Engineer: The target is a bacterial YlxR domain-containing protein: MEPVRTCVGCRTRAPRSSLLRIVARDGALVIDEKAVLPGRGAWVHDTDRCVSTALQRRAFGRALRVATPLDTAALDARTTRESLQRNG

The starting minibinder is: DEEEEDEEEEGNYSKDSIKEEHKEKIESFKWLVSEYKKNRNNPKLRKNFKIDAKDYKRMFKRYRRVAKRLGLNDIAKDFKKALKLVRKLLKKLQ

Backbone model:
């Protein structure tokens, strides 16, 4: 059976294939699209709600065991509210 | 703000999944407490510790309720103990 992970945004369990893997690199959150990057990962639904909730609650840092601030720009850009200005 | 559990999705936890979450989240909270003790004089991190502790408070309240509903009384008691500790941490962060 496919592995299950907990989404750090909504805290529901979901198949790993349905979630984004996020890792920390050089003080920044990085989207691991193919789930191949080494190290500890955090998992989140690829939705504005789940990503925003996880960011607001600082869930990525705890899941990744990083206490210092992490740069969230990659997640802001991917699920971005600013994309509304281009797509409408 | 944040105190209400009603707006959060109900989780799809089984006995096995809540046991996994209990193990993971207690270890994660211990990690946070250790980081707080190392960095309690760093004002840049103090706000972050407060946000983190508030989220643990919400999470432990929810998990305790789920564990009680599933009849996992020892786990529910451990979440109650963890709640007491996170409330104590929040008082120190205020």

Analyst: All the structures and effects here are computed predictions for the interface, not measurements.

Engineer: What does S17F+D52E do to the binder?

Analyst: It is predicted to diminish binding sharply. Binder S17 originally rests against target R13, while D52, in the second helix, forms salt bridges with target R58 and R62. Both replacements are larger and may not fit, but the mutant has no reliable placement to show which is responsible.

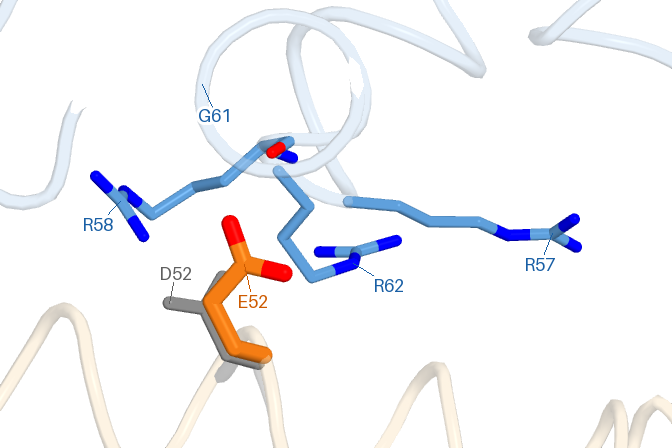
D52E overlaid on the earlier pose near target R58 and R62, with old side chains gray, new ones orange and target residues blue. Dashes in these pictures mark polar contacts in a single prediction; some don't hold up in repeat predictions, and the text doesn't count them.

Engineer: And D52I+D55N+R58M?

Analyst: Strong destabilization of the complex is predicted, again without a dependable pose. Binder D55 normally pairs with target R11, R57 and R62. Neutralizing both aspartates probably costs more than removing the repulsion between binder R58 and target R57 could repay.

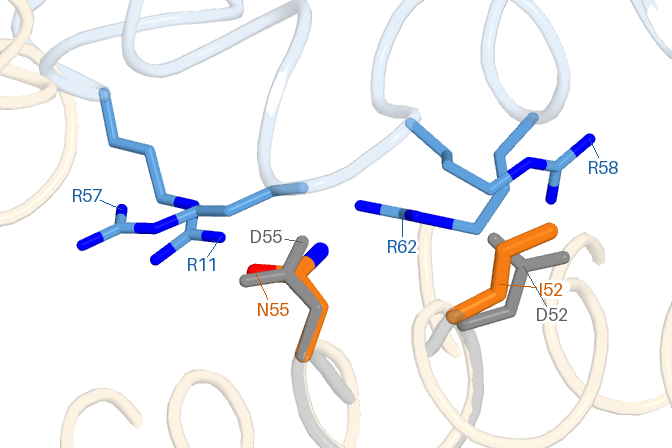
D55N and D52I overlaid on the earlier pose beside target R11, R57, R58 and R62.

Engineer: What about S28I+Y56M?

Analyst: This pair is predicted to boost binding greatly and becomes the working design. In the first helix, serine hardly reaches target R62 and R65, whereas isoleucine packs against both. Binder M56 keeps the tyrosine's contact with target R62, and M59 now meets target R11, although E8 loses its salt bridges. Arginine has a hydrocarbon stem, so better nonpolar packing is a plausible explanation, though neither change is tested alone.

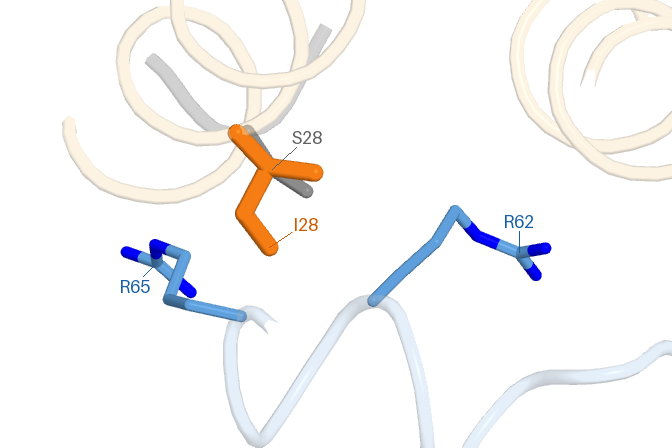
S28I with target R62 and R65.

Engineer: How does E8R+E35Q fare on top of that?

Analyst: It is predicted to stabilize the complex, so both changes stay. Binder loop position 8 has no lasting contact before or after, and Q35 lies against target A67 as the glutamate does. Binder R62 gains a hydrogen bond to target R11's backbone, but binder R58 also approaches that like charge. The contacts offer no clear explanation.

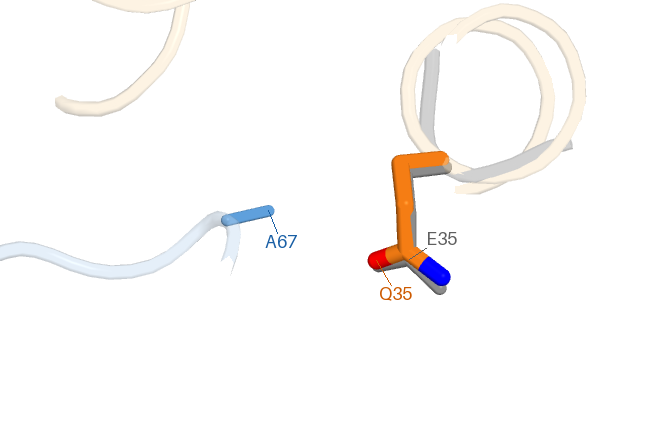
E35Q beside target A67.

Engineer: What happens with E5W+N48T+R62H?

Analyst: Predicted binding is about the same, so the working design stands. Binder T48 keeps the packing on target R58 but loses the asparagine's hydrogen bond to target A67's backbone. H62 gives up both the contacts and the repulsion with target R11, which W5 only grazes. Gains and losses may cancel.

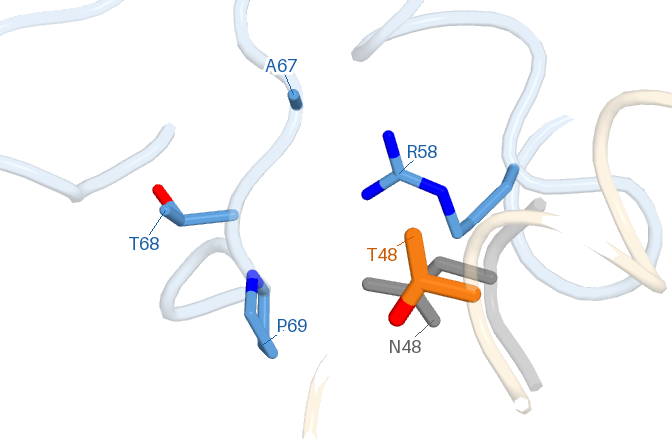
N48T near target R58 and A67.

Engineer: And E9A+Y13Q, in the binder's opening loop?

Analyst: Little change in stability is predicted, and neither is kept. Binder Y13 hydrogen-bonds to target R11's backbone and packs against target R13, whereas glutamine merely brushes R11. New contacts, from binder A9 to target R11 and binder E5 to target R57, might compensate.

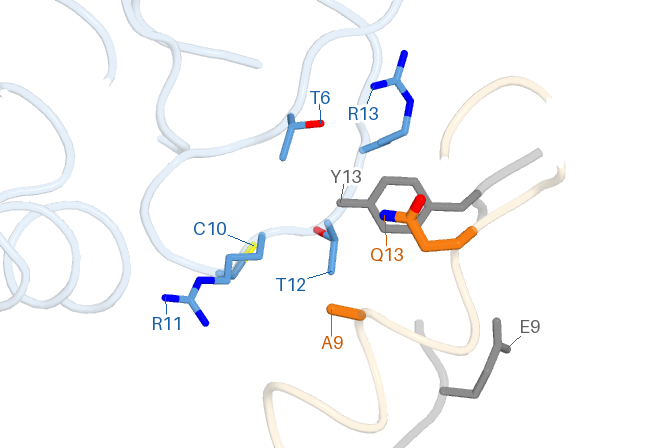
Y13Q and E9A near target R11 and R13.

Engineer: What about Y13Q+D16E+E27D?

Analyst: This mutant also leaves predicted binding roughly level and is set aside. Binder position 13 disengages, and N12 and S17 lose their hold on target R13. Position 16 stays out of contact, while D27 preserves the salt bridge to target R65. Those contacts around target R13 therefore look dispensable.

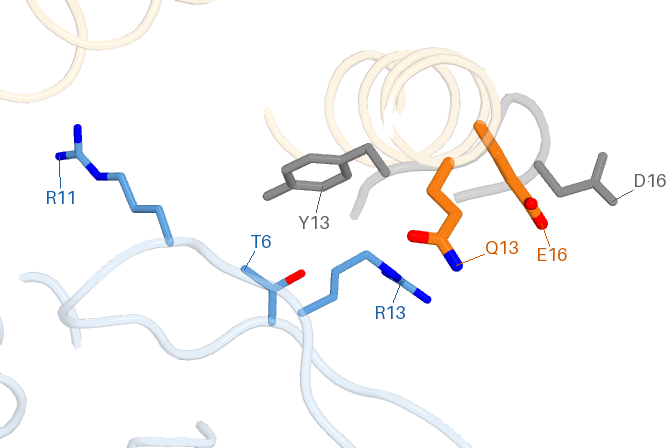
Y13Q and D16E near target R11 and R13.

Engineer: What does E5K+W31Y do?

Analyst: It is predicted to destabilize the complex severely, leaving no trustworthy pose. Binder E5 has no regular partner, but W31 spreads across target R62, R65, V66 and A67. Tyrosine's smaller ring may cover that patch poorly, though the added positive charge could also contribute.

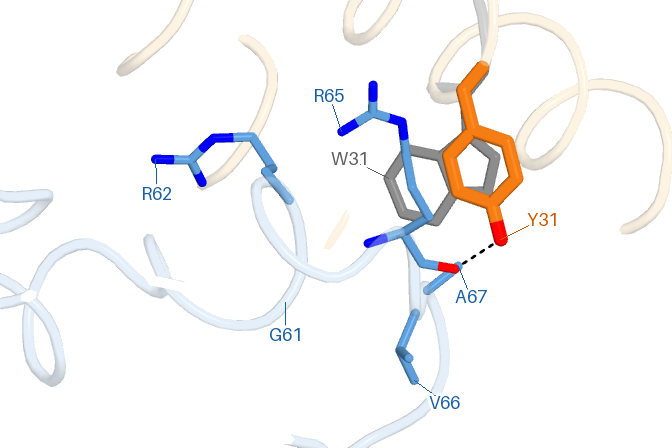
W31Y with target R62, R65, V66 and A67.

Engineer: And W31Y+L45F+I51V?

Analyst: Predicted binding falls steeply, and the placement is again uncertain. Besides replacing the tryptophan, this enlarges binder L45, which touches target T68, and trims I51, which lies against target R57 and R58. W31Y is the shared suspect in these two mutants, although it is never isolated.

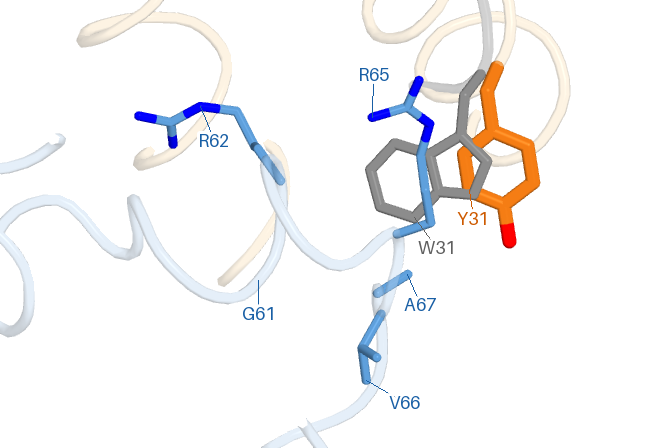
W31Y overlaid on the earlier pose against target R62, R65, V66 and A67.

Engineer: How about N48Q+D52T?

Analyst: The complex is predicted to be far less stable, with no credible pose. Glutamine lengthens the binder side chain that reaches target A67's backbone, and threonine cannot form D52's salt bridges to target R58 and R62. Every mutant replacing D52, even with glutamate, fares badly, suggesting that both charge and length matter.

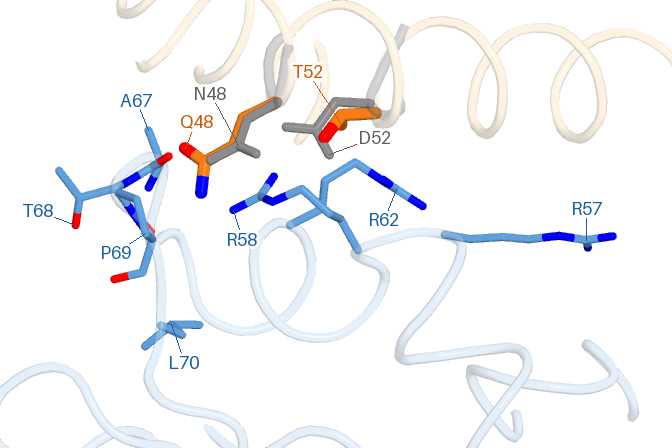
D52T and N48Q overlaid on the earlier pose near target R58, R62 and A67.

Engineer: What comes of S17D+I28D+R62M?

Analyst: It is predicted to diminish binding. Binder D17 gains a salt bridge to target R13 and D28 gains one to target R65, but the isoleucine's packing on target R62 and R65 disappears. Binder M62 also loses the hydrogen bond to target R11. I infer that extra charge pairs do not necessarily make up for lost packing.

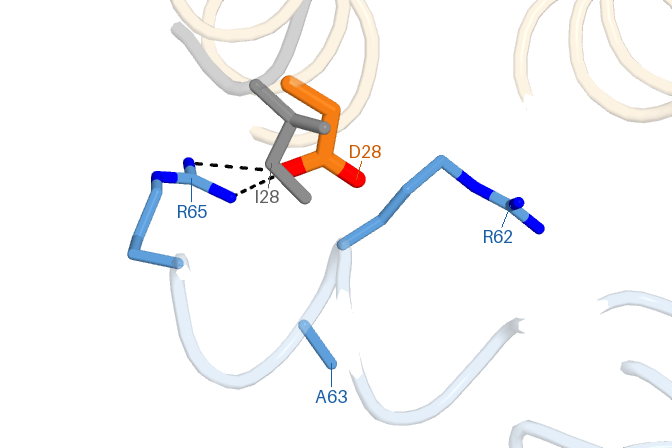
I28D beside target R62 and R65.

Engineer: And E10K+D55S?

Analyst: A large loss of stability is predicted, and the binder has no convincing placement. Its E10 has no persistent contact, whereas D55 pairs with target R11 and R62 and packs against target R57. Serine removes the negative charge from that arginine cluster, which is the likelier cause.

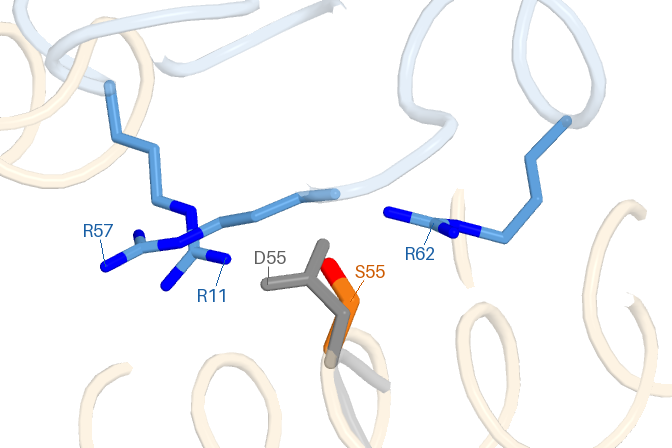
D55S overlaid on the earlier pose among target R11, R57 and R62.

Engineer: What about N12Y+I51H+Y63R?

Analyst: These are predicted to diminish binding greatly. Binder H51 gains a hydrogen bond to target Q56's backbone and still touches target R58, but loses the isoleucine's packing on target R57. Y12 trades the asparagine's contacts with target R13 for target T12, and position 63 remains unengaged. Binder Y13 and L45 also lose contact, so the damage may be spread out.

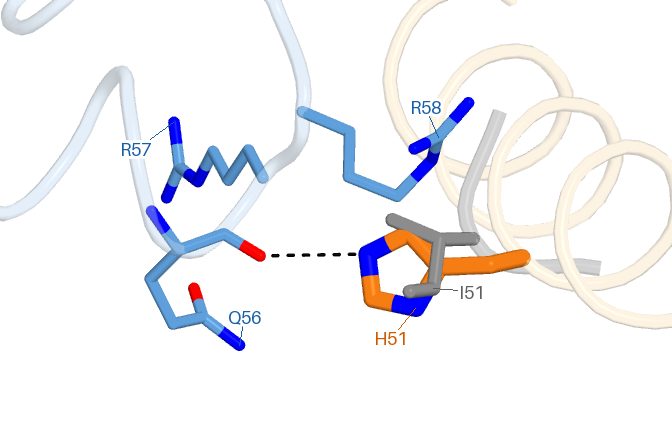
I51H with target Q56, R57 and R58.

Engineer: How does D1E+N48L fare?

Analyst: It is predicted to destabilize the complex. The binder's first residue stays clear of the target. L48 packs on target R58 and P69 but loses the hydrogen bond to target A67. Since the threonine mutant tolerates that loss, leucine's bulk may matter more: neighboring binder I51 also slips off target R57.

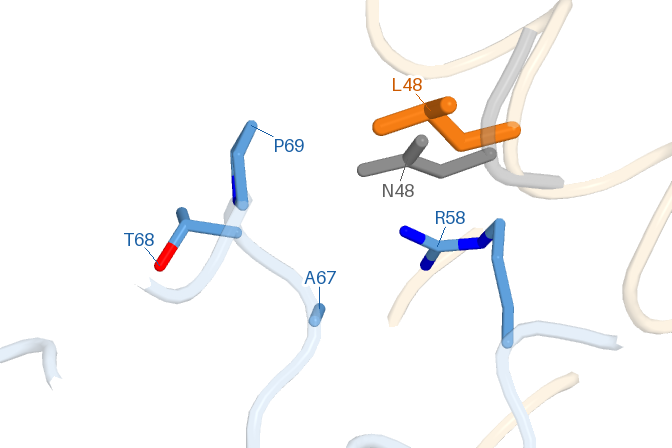
N48L near target R58, A67 and P69.

Engineer: And E20D+I28L+R62K?

Analyst: Binding is predicted to diminish. The shorter binder D20 loses its salt bridge to target R13, and K62 keeps the repulsion with target R11 without the hydrogen bond or packing. L28 still touches target R62 and R65. No single change can be blamed.

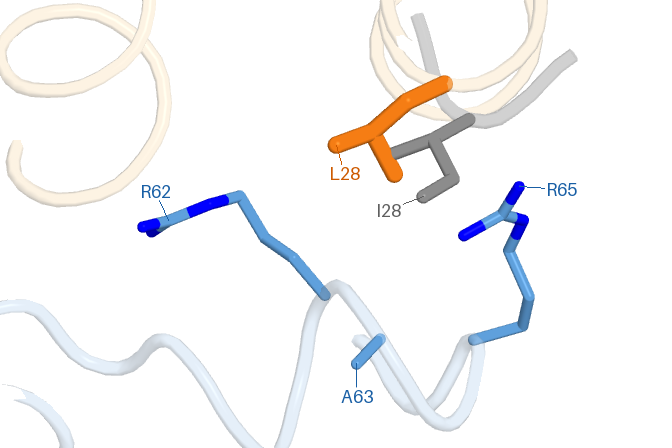
I28L against target R62 and R65.

Engineer: What does D16E+K25Q+E27D do?

Analyst: It is predicted to boost binding, and all three join the working design. Binder E16 remains out of contact, Q25 skims target R11, and D27 yields its salt bridge with target R65 to binder E24. Binder E21 now pairs with target R11, while D55 stops doing so. Removing the lysine's positive charge may encourage this rearrangement. D16E and E27D appear earlier without a gain, which points to K25Q, but that mutant also carries Y13Q.

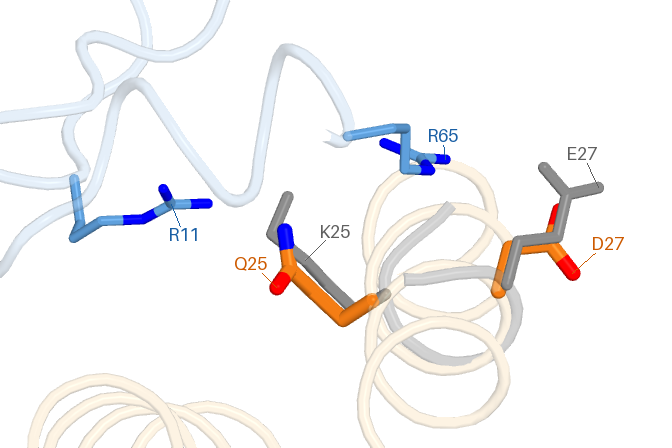
E27D and K25Q with target R11 and R65.

Engineer: What about E20R+R62Q?

Analyst: Predicted stability hardly moves, so the working design is unchanged. Binder R20 swaps a salt bridge with target R13 for repulsion, and Q62 no longer packs on target R11. Neither original contact appears essential here.

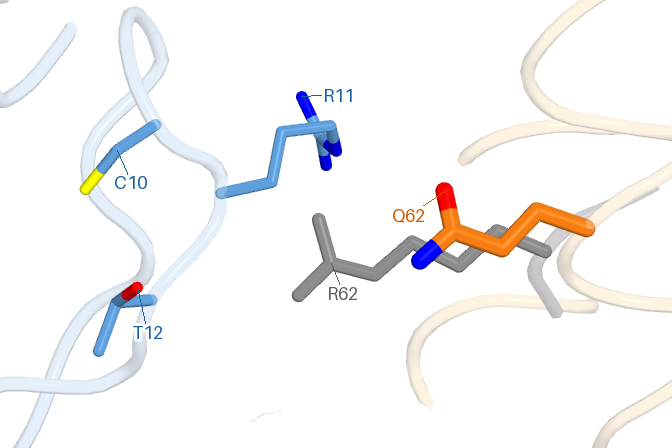
R62Q near target R11.

Engineer: And E7K+Y13Q+N41K?

Analyst: Binding is predicted to stay much the same, and these are not kept. Binder loop positions 7 and 41 have no stable contacts either way. Q13 again loses the tyrosine's contacts with target R11 and R13, and binder N12 and E21 let go of R13, at little apparent cost.

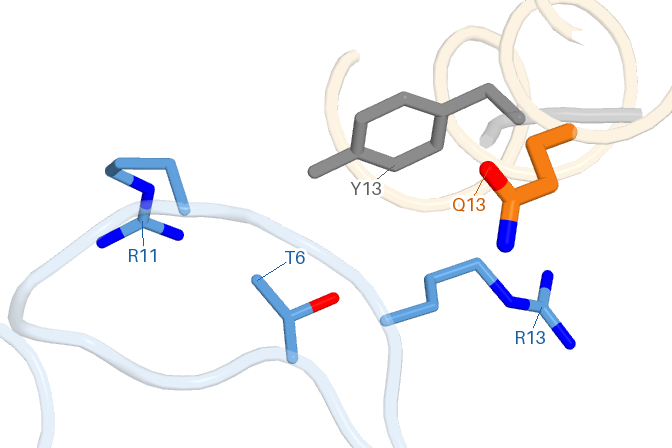
Y13Q near target R11 and R13.

Engineer: Which design is best overall?

Analyst: The one carrying E8R+D16E+K25Q+E27D+S28I+E35Q+Y56M. It has a confidently modelled interface and is predicted to bind far better than the start: DEEEEDEREEGNYSKESIKEEHKEQIDIFKWLVSQYKKNRNNPKLRKNFKIDAKDMKRMFKRYRRVAKRLGLNDIAKDFKKALKLVRKLLKKLQ

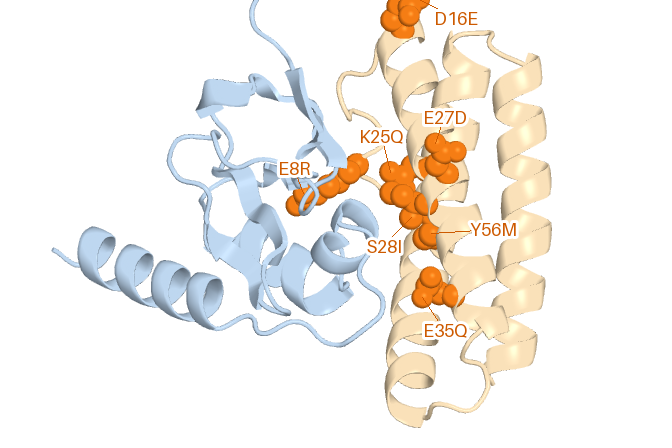
The final complex, with the target pale blue, the binder pale orange and changed side chains as orange spheres.

Engineer: So what does this target want from a binder?

Analyst: The predictions favor short acidic side chains and nonpolar packing around its arginines. Binder D52 and D55 supply the charge for target R57, R58 and R62. Binder W31 gives broad aromatic cover from target R62 to A67, supported by I28 and M56, while I51 lies against target R57 and R58. Position 48 appears to suit a compact polar residue, and E21 and E24 pair with target R11, R13 and R65. Binder Y13 and R62 look more replaceable.

Since the changes come in groups, each preference is an inference. The predictions argue against altering either central aspartate, shrinking W31, enlarging N48, or trading the packing at 28 and 51 for polar contacts.